Antibody Fv design against a membrane-bound lysozyme inhibitor

The target was the membrane-bound lysozyme inhibitor of c-type lysozyme from Acinetobacter, possibly a single domain of it.

Target sequence: MKIKLITLTLALSAASLANAHNHEQLISNDYQLFSPEITSKITEHKPVSLDFIASAISTPTQAVLKENLGETKNVVVISDAETWYYGVQITDQANQKCSVSFIFDRENGKLSTSADLVSFHPVECELAVAQKLEKKNN

Starting Fv, with the heavy chain (HC) and light chain (LC) each numbered sequentially: VH: EVQLVESGGGLVQPGGSLRLSCAASGLFLSFGDMRWVRQAPGKGLEWVSLISGSGKTYYADSVKGRFIISRHNSKNILYLQMNSLRAEDTAVYFCARHLGFFGRFVWGQGTAVTVSA VL: DIQLTQSPSFLSASVGDRVTITCRASQGKKNFPAWYQQKPGRAPKLLIYAGSKLESGVPSRFSGSGSGTVFTLTISSLQPEDFATYYCQQSHGRRLTFGQGTKLEIK

The predicted pose of the binder on its target:
């Protein structure tokens, strides 16, 4: 009995590569619009639920971000403020990859415990969360 | 493509009121800082106000107590309610979206406000 | 509050000249400026961000440099379309500060 080596088809791979290229091109264009330097530094995307990211965007705190997303290497410090950049992947929204960033003010040398959203890209990520938040308000 | 379009400028008497609008497309207002910046005729740029993604508001001292920044999230429109207007408020008003990096902003084309008797 | 002082306030130059505009911050270590070009009746156009990064679509004759509290914008070979007013800008947390502007005129 001779076992034939089943060569997996690359036809799906070619279509998948074209789709991945188009998706990466859209993300790259969005990142270039907002932060091309930061785009090159975001190499990891932490898996999150839509419920979590919508909540984190609404009321971001140091504790929530550290406990659920961990420390980020992508930190930008400007004078009395500090911005944390994250990559996330929304697992219950077609595994949508997103870039999100939060700014913390500093008062009397101490970084605030609460932040504000600075950026959230690409637009598909914004749409998913906006629709979630509008559904809750209606 | 991100676009910001201001409207609502015009001629108004001192002590009067005016509301500026900034319609946004290609982004959602609640997902970042939005700002108003003005430029008096022949003068430099002056920051006026900011509303954060969470709705916190900040004002330059020259307008504090007279101007109110706000937004309508589902319409994607930013507002600047200007009250108790003075001659020194005469300027072109721009809205701007922070792009999350040092000094990178998308700007609208501006709307002109003239305060004179 | 942080102040940005540009020098010169006015500059007269010819096409082909090398032009340097200086921005001095009253404080702001590790805070690199943006540089904007503005023509009359138009919105400011970003040229340089983060002190030295060239914005997409901006000609390579524009460059930014500097450190500490002193920064420069350089135009290596002035072109007719470069006659405009130039602003440096810093962000301090959420606050924006602009220089007073440098008007570049044709000689």
């Amino acid at each position: 009995m001779k076992i034939k080596l089943i060569t997996l088809t690359l036809a799906l791979s070619a279509a998948s590569l074209a789709n991945a290229h188009n998706h990466e091109q859209l993300i790259s264009n969005d990142y270039q619009l907002f932060s091309p330097e930061i785009t090159s530094k975001i190499t990891e995307h932490k898996p999150v639920s839509l419920d979590f990211i919508a909540s984190a965007i609404s009321t971001p705190t140091q504790a929530v971000l550290k406990e659920n997303l961990g420390e980020t290497k992508n930190v930008v410090v400007i004078s009395d403020a500090e911005t944390w950049y994250y990559g996330v992947q929304i697992t219950d929204q077609a595994n949508q990859k997103c870039s999100v960033s939060f700014i913390f003010d500093r008062e009397n040398g101490k970084l605030s415990t609460s932040a504000d959203l600075v950026s959230f890209h690409p637009v598909e990520c914004e749409l998913a969360v906006a629709q979630k938040l509008e559904k809750k308000n209606n | 493509e991100v676009q910001l379009v201001e409207s609502g400028g015009g001629l108004v008497q001192p002590g009067g009121s005016l509301r500026l609008s900034c319609a946004a497309s290609g982004l959602f207002l609640s997902f970042g800082d939005m700002r108003w910046v003005r430029q008096a005729p022949g003068k430099g740029l002056e920051w006026v106000s900011l509303i954060s993604g969470s709705g916190k508001t900040y004002y330059a001292d020259s307008v504090k107590g007279r101007f109110i920044i706000s937004r309508h999230n589902s319409k994607n429109i930013l507002y600047l309610q200007m009250n108790s207007l003075r001659a020194e408020d005469t300027a072109v008003y721009f809205c701007a979206r922070h792009l999350g990096f040092f000094g990178r902003f998308v700007w609208g084309q501006g709307t002109a406000v003239t305060v004179s008797a | 509050d942080i102040q940005l002082t540009q020098s010169p306030s006015f500059l007269s130059a010819s096409v082909g000249d090398r032009v340097t505009i200086t921005c001095r911050a009253s404080q702001g270590k590790k805070n690199f400026p943006a540089w904007y070009q503005q023509k009359p009746g138009r919105a400011p156009k970003l040229l340089i961000y983060a002190g030295s990064k060239l914005e997409s679509g901006v000609p390579s004759r524009f460059s930014g440099s500097g450190s500490g509290t002193v920064f420069t914008l350089t135009i290596s070979s002035l072109q007719p379309e470069d006659f405009a007013t130039y602003y440096c800008q810093q962000s301090h947390g959420r606050r924006l500060t602009f220089g007073q502007g440098t008007k570049l005129e044709i000689k």

Every structure and binding outcome here was computed, and none was measured.

Design 1. HC phenylalanine 102, in CDR-H3, was mutated to glycine. Its ring had rested on the target's Val76 and Ile78. Given this mutation, the model expected diminished binding, and the starting Fv remained the working design. The glycine made no lasting contact, and the Fv docked differently. Those target residues form a greasy patch on a strand, and removing the side chain that covered it probably cost an anchor.

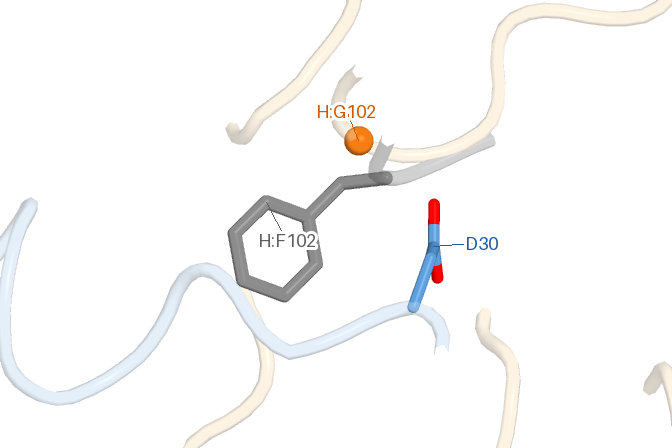
HC phenylalanine 102 to glycine near target Asp30, with the old side chain in gray, the new residue in orange and the target in blue. These views use one predicted model apiece and draw its polar contacts as dashes; only those that persist from model to model count as bonds in the text.

Design 2. HC serine 30, in CDR-H1, was mutated to arginine. The serine had only grazed target Leu117. This variant was predicted to perform better than the starting Fv and became the working design. With a shift in pose, HC Arg30 lay against Leu133 on the target's C-terminal helix. No salt bridge appeared, so the likely benefit was reach: the aliphatic stem of arginine can cover a leucine that serine is too short to meet.

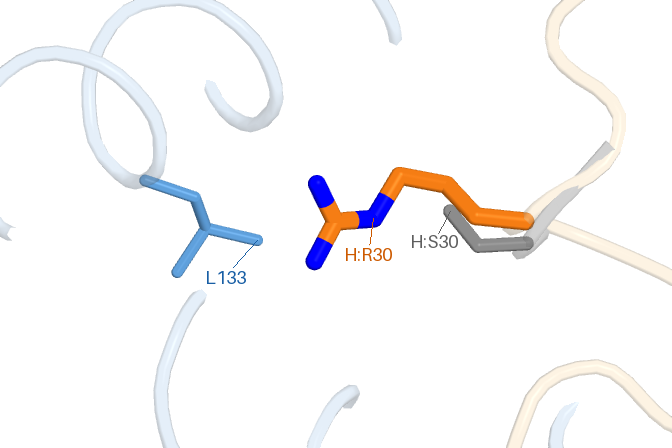
HC serine 30 to arginine, with target Leu133.

Design 3. HC leucine 27, in CDR-H1, was mutated to aspartate, and LC tyrosine 49, in the framework, to tryptophan. They had lightly touched target Glu126 and Pro36, respectively. The predicted effect on binding was strongly unfavorable, and the pair was dropped. The model could not place the Fv reliably, so there were no new contacts to read. A carboxylate near Glu126 or a bulkier framework ring could each have caused trouble, but this design could not separate them.

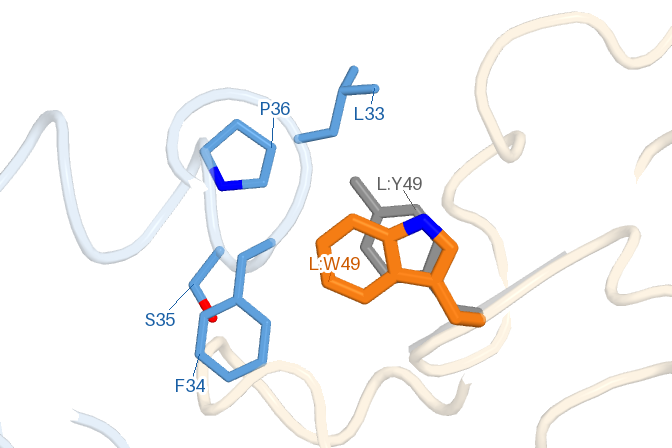
LC tyrosine 49 to tryptophan, overlaid on the earlier pose beside target Leu33, Phe34, Ser35 and Pro36.

Design 4. HC leucine 99, in CDR-H3, was mutated to aspartate. The leucine had brushed target Phe34 and Ser35. The model expected essentially unaltered binding, so the working design stood. In a shifted pose the aspartate skimmed Ser119 and His121, while HC Phe101 left Ile38. Neither side chain at HC 99 was closely engaged, which may explain why such a sharp change in chemistry was tolerated.

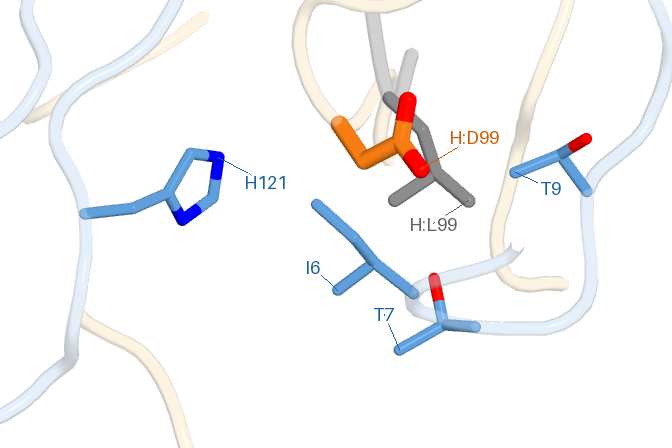
HC leucine 99 to aspartate, with target Ile6, Thr7, Thr9 and His121.

Design 5. HC leucine 27, at the fringe of target Glu126, was mutated to lysine. The variant was predicted to perform far worse than the working design and was discarded. Again no trustworthy pose emerged. Both charges had now fared badly here, lysine on its own, so simple repulsion from Glu126 could not be the whole story. The leucine may instead have supported the shape of CDR-H1, whose HC Phe28 and HC Phe31 sat on the target's helix.

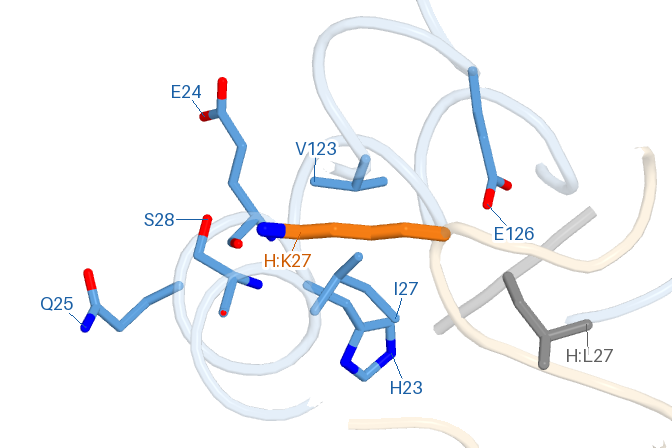
HC leucine 27 to lysine, overlaid on the earlier pose with target His23, Glu24, Gln25, Ile27, Ser28, Val123 and Glu126.

Design 6. HC phenylalanine 101, in CDR-H3, was mutated to tyrosine. The ring had been nestled against target Ile38, Val76 and Tyr85. The predicted effect was neutral, and the mutation was not kept. The pose moved, and the tyrosine retained Ile38 and Val76 but no longer leaned on Tyr85. Its hydroxyl found no hydrogen-bond partner on the target, so it apparently offered little that phenylalanine did not.

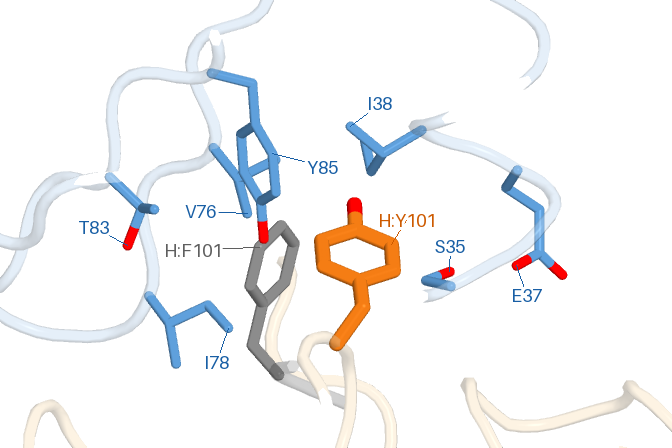
HC phenylalanine 101 to tyrosine, with target Ser35, Glu37, Ile38, Val76, Ile78, Thr83 and Tyr85.

Design 7. HC phenylalanine 102 was mutated to isoleucine and HC arginine 104 to proline, both in CDR-H3. The phenylalanine had covered target Val76, and the arginine had hydrogen bonded to the backbone of Phe34. Given both mutations, the model expected about the same binding, and neither was carried forward. In the shifted pose the isoleucine met Leu33, Phe34 and Ile78, and the proline just reached Leu5. LC Tyr49 picked up Phe34, while HC Phe101 lost Ile38. Set beside the glycine result, this suggested that HC 102 needed hydrophobic bulk but not necessarily a ring.

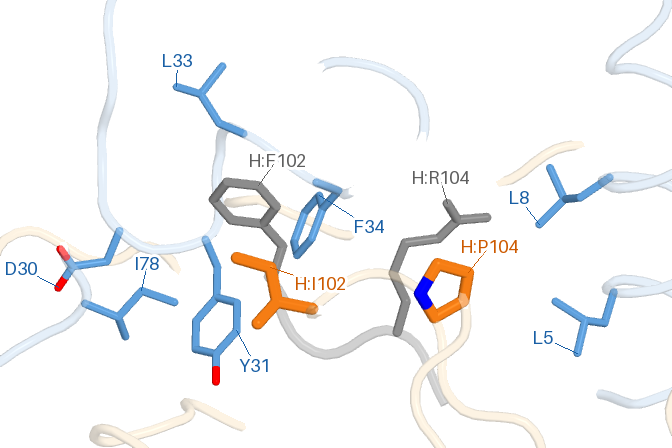
HC phenylalanine 102 to isoleucine and HC arginine 104 to proline, with target Leu5, Leu8, Asp30, Tyr31, Leu33, Phe34 and Ile78.

Design 8. HC aspartate 33, in CDR-H1, was mutated to asparagine. It had made only glancing contact with target Leu117. The variant was predicted to perform worse than the working design and was set aside. The asparagine sat loosely by Leu117 and Val118, and the pose shifted. HC Ser54 lost its backbone hydrogen bond to Asp116, and LC Arg94 came off Ile103 while gaining a salt bridge to Asp105. The cost seemed indirect, since the contacts at HC 33 itself did not explain it.

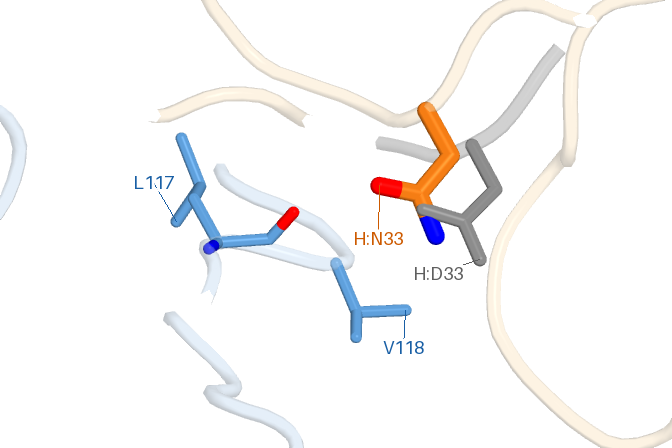
HC aspartate 33 to asparagine, with target Leu117 and Val118.

Design 9. HC glycine 100, in CDR-H3, and LC lysine 53, in CDR-L2, were both mutated to asparagine. The glycine had been marginally in touch with target Phe34 and Val118, and the lysine with Glu37. The predicted effect was neutral, leaving the working design unchanged. HC Asn100 grazed Leu33 and Phe34, and LC Asn53 held no contact. As the pose moved, HC Phe101 traded Ile38 for Ile103 and Val118, plausibly an even exchange of hydrophobic partners.

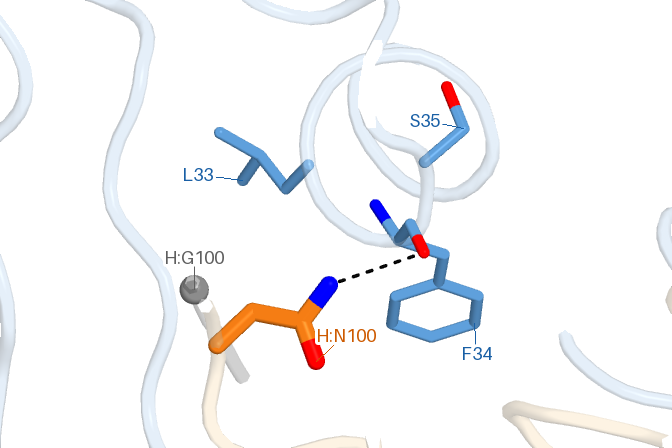
HC glycine 100 to asparagine, with target Leu33, Phe34 and Ser35.

Design 10. HC tyrosine 58, in CDR-H2, was mutated to phenylalanine, and LC arginine 94, in CDR-L3, to methionine. The tyrosine had just reached target Asp105. The arginine had lain across Ile103 and Asp116 and formed a salt bridge with the latter. The model expected greatly diminished binding, and both mutations were dropped. In a shifted pose, the methionine kept the packing but could not make the salt bridge, and the phenylalanine lost touch with the target. Both mutations removed polar groups facing an acidic patch. The lost charge was the likelier cause, though it was not tested alone.

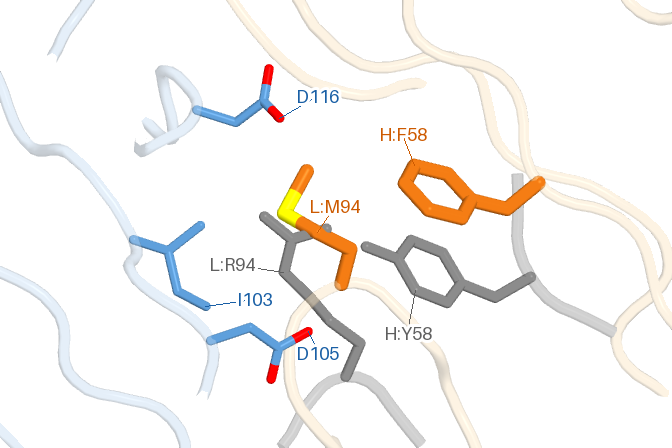
LC arginine 94 to methionine and HC tyrosine 58 to phenylalanine, with target Ile103, Asp105 and Asp116.

Design 11. HC glycine 32, in CDR-H1, was mutated to histidine, and HC histidine 98, in CDR-H3, to aspartate. Both had been loosely in contact with target Val118, the glycine also with Leu117. The variant was predicted to outperform the working design and replaced it. HC His32 settled against Ser119 and Glu126, hydrogen bonding to Glu126 and the backbone of Phe120, whereas HC Asp98 still only skimmed Val118. With the pose shifted, HC Phe31 and HC Asp33 made backbone-to-backbone hydrogen bonds with Phe120 and Val118. HC Phe28 gained Val123, and HC Phe101 lost Ile38. CDR-H1 thus paired with a target strand, probably helped by the imidazole bridging strand and helix, although the gain belonged to the two mutations together.

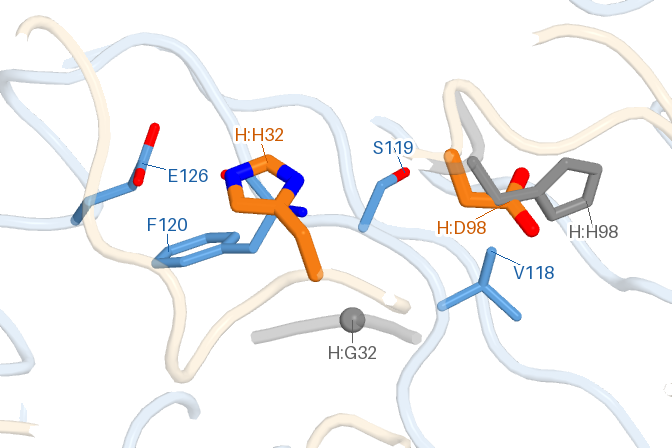
HC glycine 32 to histidine and HC histidine 98 to aspartate, with target Val118, Ser119, Phe120 and Glu126.

Design 12. HC phenylalanine 101 was mutated to aspartate, and LC histidine 92, in CDR-L3, to tyrosine. The phenylalanine had by then been resting on target Val76, and the histidine had brushed Asp80. The predicted effect was favorable, and this became the working design. In a shifted pose, HC Asp101 tucked in among Phe34, Ser35, Ile38 and Tyr85, hydrogen bonding to both the side chain and backbone of Ser35. LC Tyr92 lay on Asp80. HC His32 gained a hydrogen bond to Ser119, and HC Leu99 gained packing on Tyr31 and a backbone hydrogen bond to His121. LC Asn31 lost its bond to the Ser79 backbone. A short carboxylate may have satisfied the loop at Ser35 as neither aromatic ring had, but its share of the gain was not isolated.

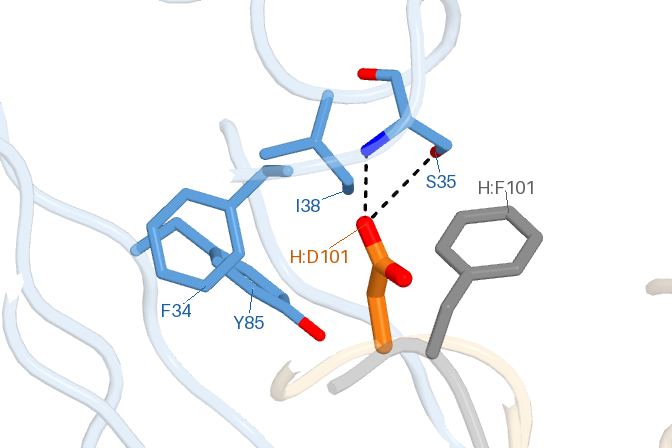
HC phenylalanine 101 to aspartate, with target Phe34, Ser35, Ile38 and Tyr85.

Design 13. HC glycine 100 was mutated to histidine. Its backbone had been hydrogen bonded to target Tyr85. The model expected diminished binding, so the glycine stayed. The histidine kept that bond and added packing on Val118, and the shifted pose pressed HC Ser52, HC Lys56 and LC Arg94 against Asp116. However, HC Phe31 lost Leu133 and its backbone pairing with Phe120, and HC His32 lost its bond to Ser119. Asparagine had been tolerated before CDR-H1 was seated this way, so the larger ring may have levered a now closer-fitting interface out of position.

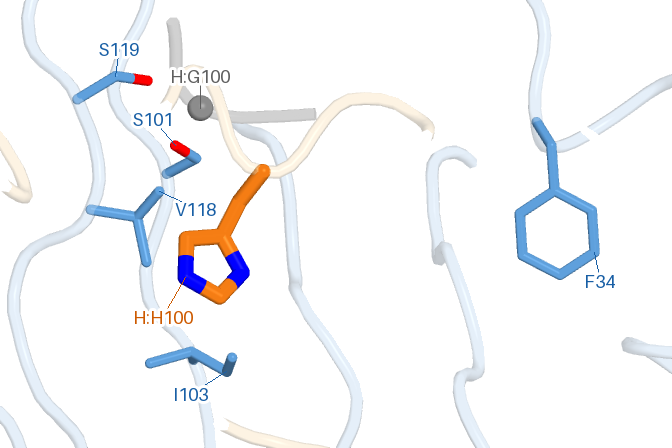
HC glycine 100 to histidine, with target Phe34, Ser101, Ile103, Val118 and Ser119.

Design 14. HC aspartate 98 was mutated back to histidine, and HC leucine 99 to threonine. Their backbones had hydrogen bonded to target Ser119 and His121, respectively, and the leucine had covered Tyr31. The variant was predicted to perform on par with the working design and was not adopted. The histidine lay on Val118, and the threonine kept the His121 bond but not Tyr31. The pose shifted, HC Ser54 traded its bonds to Asp116 for one to the Leu117 backbone, and HC Ser52 and HC Lys56 closed on Asp116. HC His32 lost its bond to Ser119. Aspartate at HC 98 therefore looked dispensable, pointing indirectly to HC His32 as the main contributor in design 11.

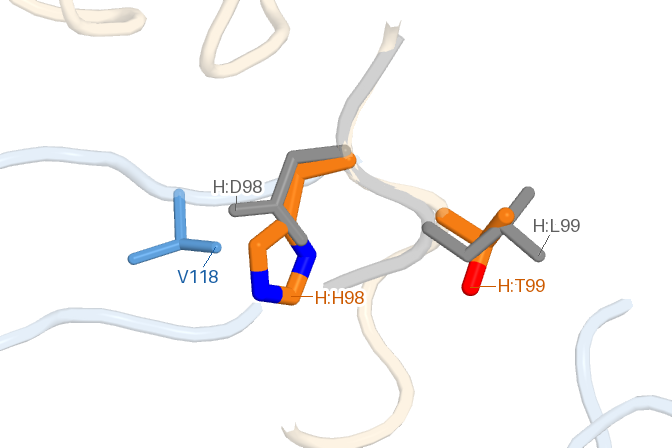
HC leucine 99 to threonine and HC aspartate 98 to histidine, with target Val118.

Design 15. LC tyrosine 92, which had rested on target Asp80, was mutated to methionine. The predicted effect was neutral, and the tyrosine was retained. The methionine lay on Ser79 instead, while LC Lys30 lost a backbone hydrogen bond to Ser79 and LC Phe32 left Val76. This target loop apparently did not require a ring, which hinted that HC Asp101 had mattered more in design 12.

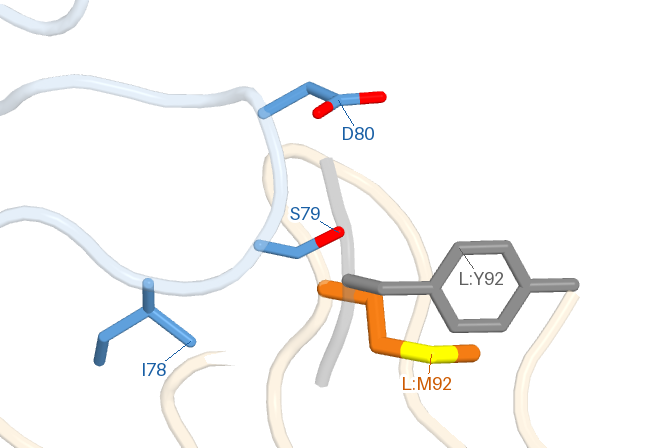
LC tyrosine 92 to methionine, with target Ile78, Ser79 and Asp80.

Design 16. HC glycine 53, in CDR-H2, was mutated to tyrosine, and LC serine 56, in CDR-L2, to glutamate. The glycine had made a backbone-to-backbone hydrogen bond with target Leu117, and the serine had no stable contact. The model expected diminished binding, and neither mutation was kept. The tyrosine reached Ile57, Ser58 and Leu117 and hydrogen bonded to Ser58, but the backbone bond was gone. The glutamate stayed clear of the target. LC Ala50 gained Pro36 as the pose moved, while HC Arg30 lost Leu133, and HC Phe31 and HC His32 lost their bonds to Phe120 and Ser119. The added ring probably pried the HC off the strand, though the glutamate could not be excluded.

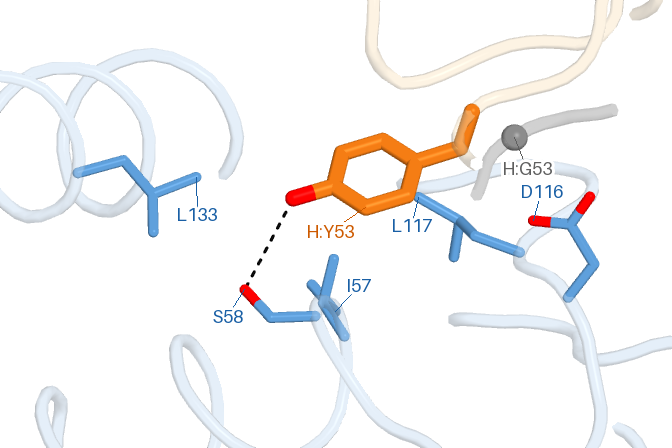
HC glycine 53 to tyrosine, with target Ile57, Ser58, Asp116, Leu117 and Leu133.

Design 17. HC leucine 99 was mutated to threonine, and LC glycine 93, in CDR-L3, to asparagine. The leucine had covered target Tyr31 and bonded through its backbone to His121, and the glycine had grazed Ile78, Asp80 and Ala81. The variant was predicted to perform worse than the working design and was discarded. In a shifted pose, the threonine only skimmed Ser119 and His121, and the asparagine Ser79. HC Phe102 gained Ile78, but HC Asp101 lost Phe34 and its bond to the Ser35 backbone, and HC His32 lost its bond to Ser119. Since the threonine had been tolerated in design 14, suspicion fell on the asparagine or on the combination.

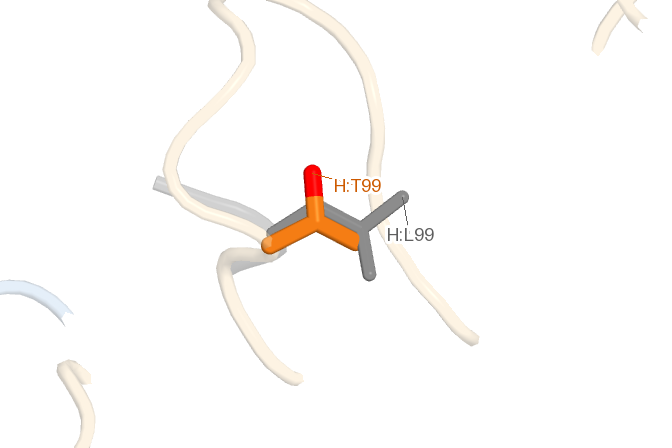
HC leucine 99 to threonine, with no target residue close enough to be drawn.

The best design overall was design 12, which had a confidently modelled interface and was predicted to bind far better than the starting Fv. It carried HC serine 30 to arginine, HC glycine 32 to histidine, HC histidine 98 to aspartate, HC phenylalanine 101 to aspartate and LC histidine 92 to tyrosine.

Final sequence: VH: EVQLVESGGGLVQPGGSLRLSCAASGLFLRFHDMRWVRQAPGKGLEWVSLISGSGKTYYADSVKGRFIISRHNSKNILYLQMNSLRAEDTAVYFCARDLGDFGRFVWGQGTAVTVSA VL: DIQLTQSPSFLSASVGDRVTITCRASQGKKNFPAWYQQKPGRAPKLLIYAGSKLESGVPSRFSGSGSGTVFTLTISSLQPEDFATYYCQQSYGRRLTFGQGTKLEIK

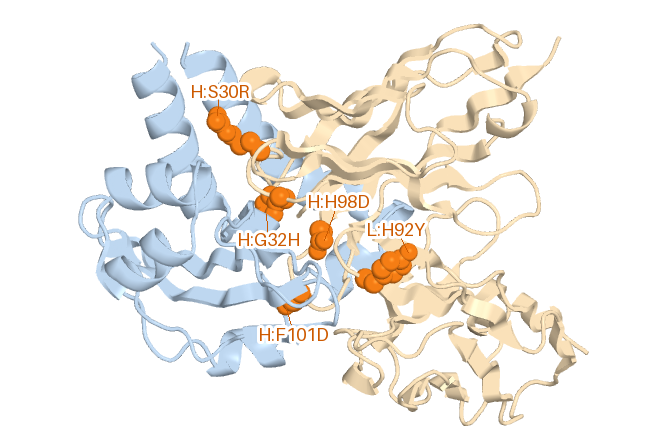
The whole final complex, with the target in pale blue, the binder in pale orange and the side chains that differ from the start as orange spheres.

The predictions favored a binder that lay close along the target strand from Asp116 to His121, held by backbone hydrogen bonds from HC 31, 33, 53, 54, 98 and 99. The adjoining helix was covered by phenylalanines at HC 28 and 31 and a long side chain at HC 30, with HC His32 tying Ser119 to Glu126. Target Asp116 was best met by small hydroxyls at HC 52 and 54 and a positive charge at LC 94. In CDR-H3, the predictions favored a short hydrogen-bond acceptor at HC 101 for Ser35 and hydrophobic bulk at HC 102 for the patch around Val76. LC Phe32 shared that patch, and LC Tyr49 and LC Lys53 engaged Glu37. HC 98, HC 99 and LC 92 looked more permissive.

The predictions disfavored either charge at HC 27, asparagine at HC 33, glycine at HC 102 and histidine at HC 100. Less certainly, because they were tested only in pairs, they also disfavored losing the charge at LC 94 and enlarging the glycines at HC 53 and LC 93. New side-chain contacts did not improve predicted binding when they came at the expense of the backbone pairing with the target strand.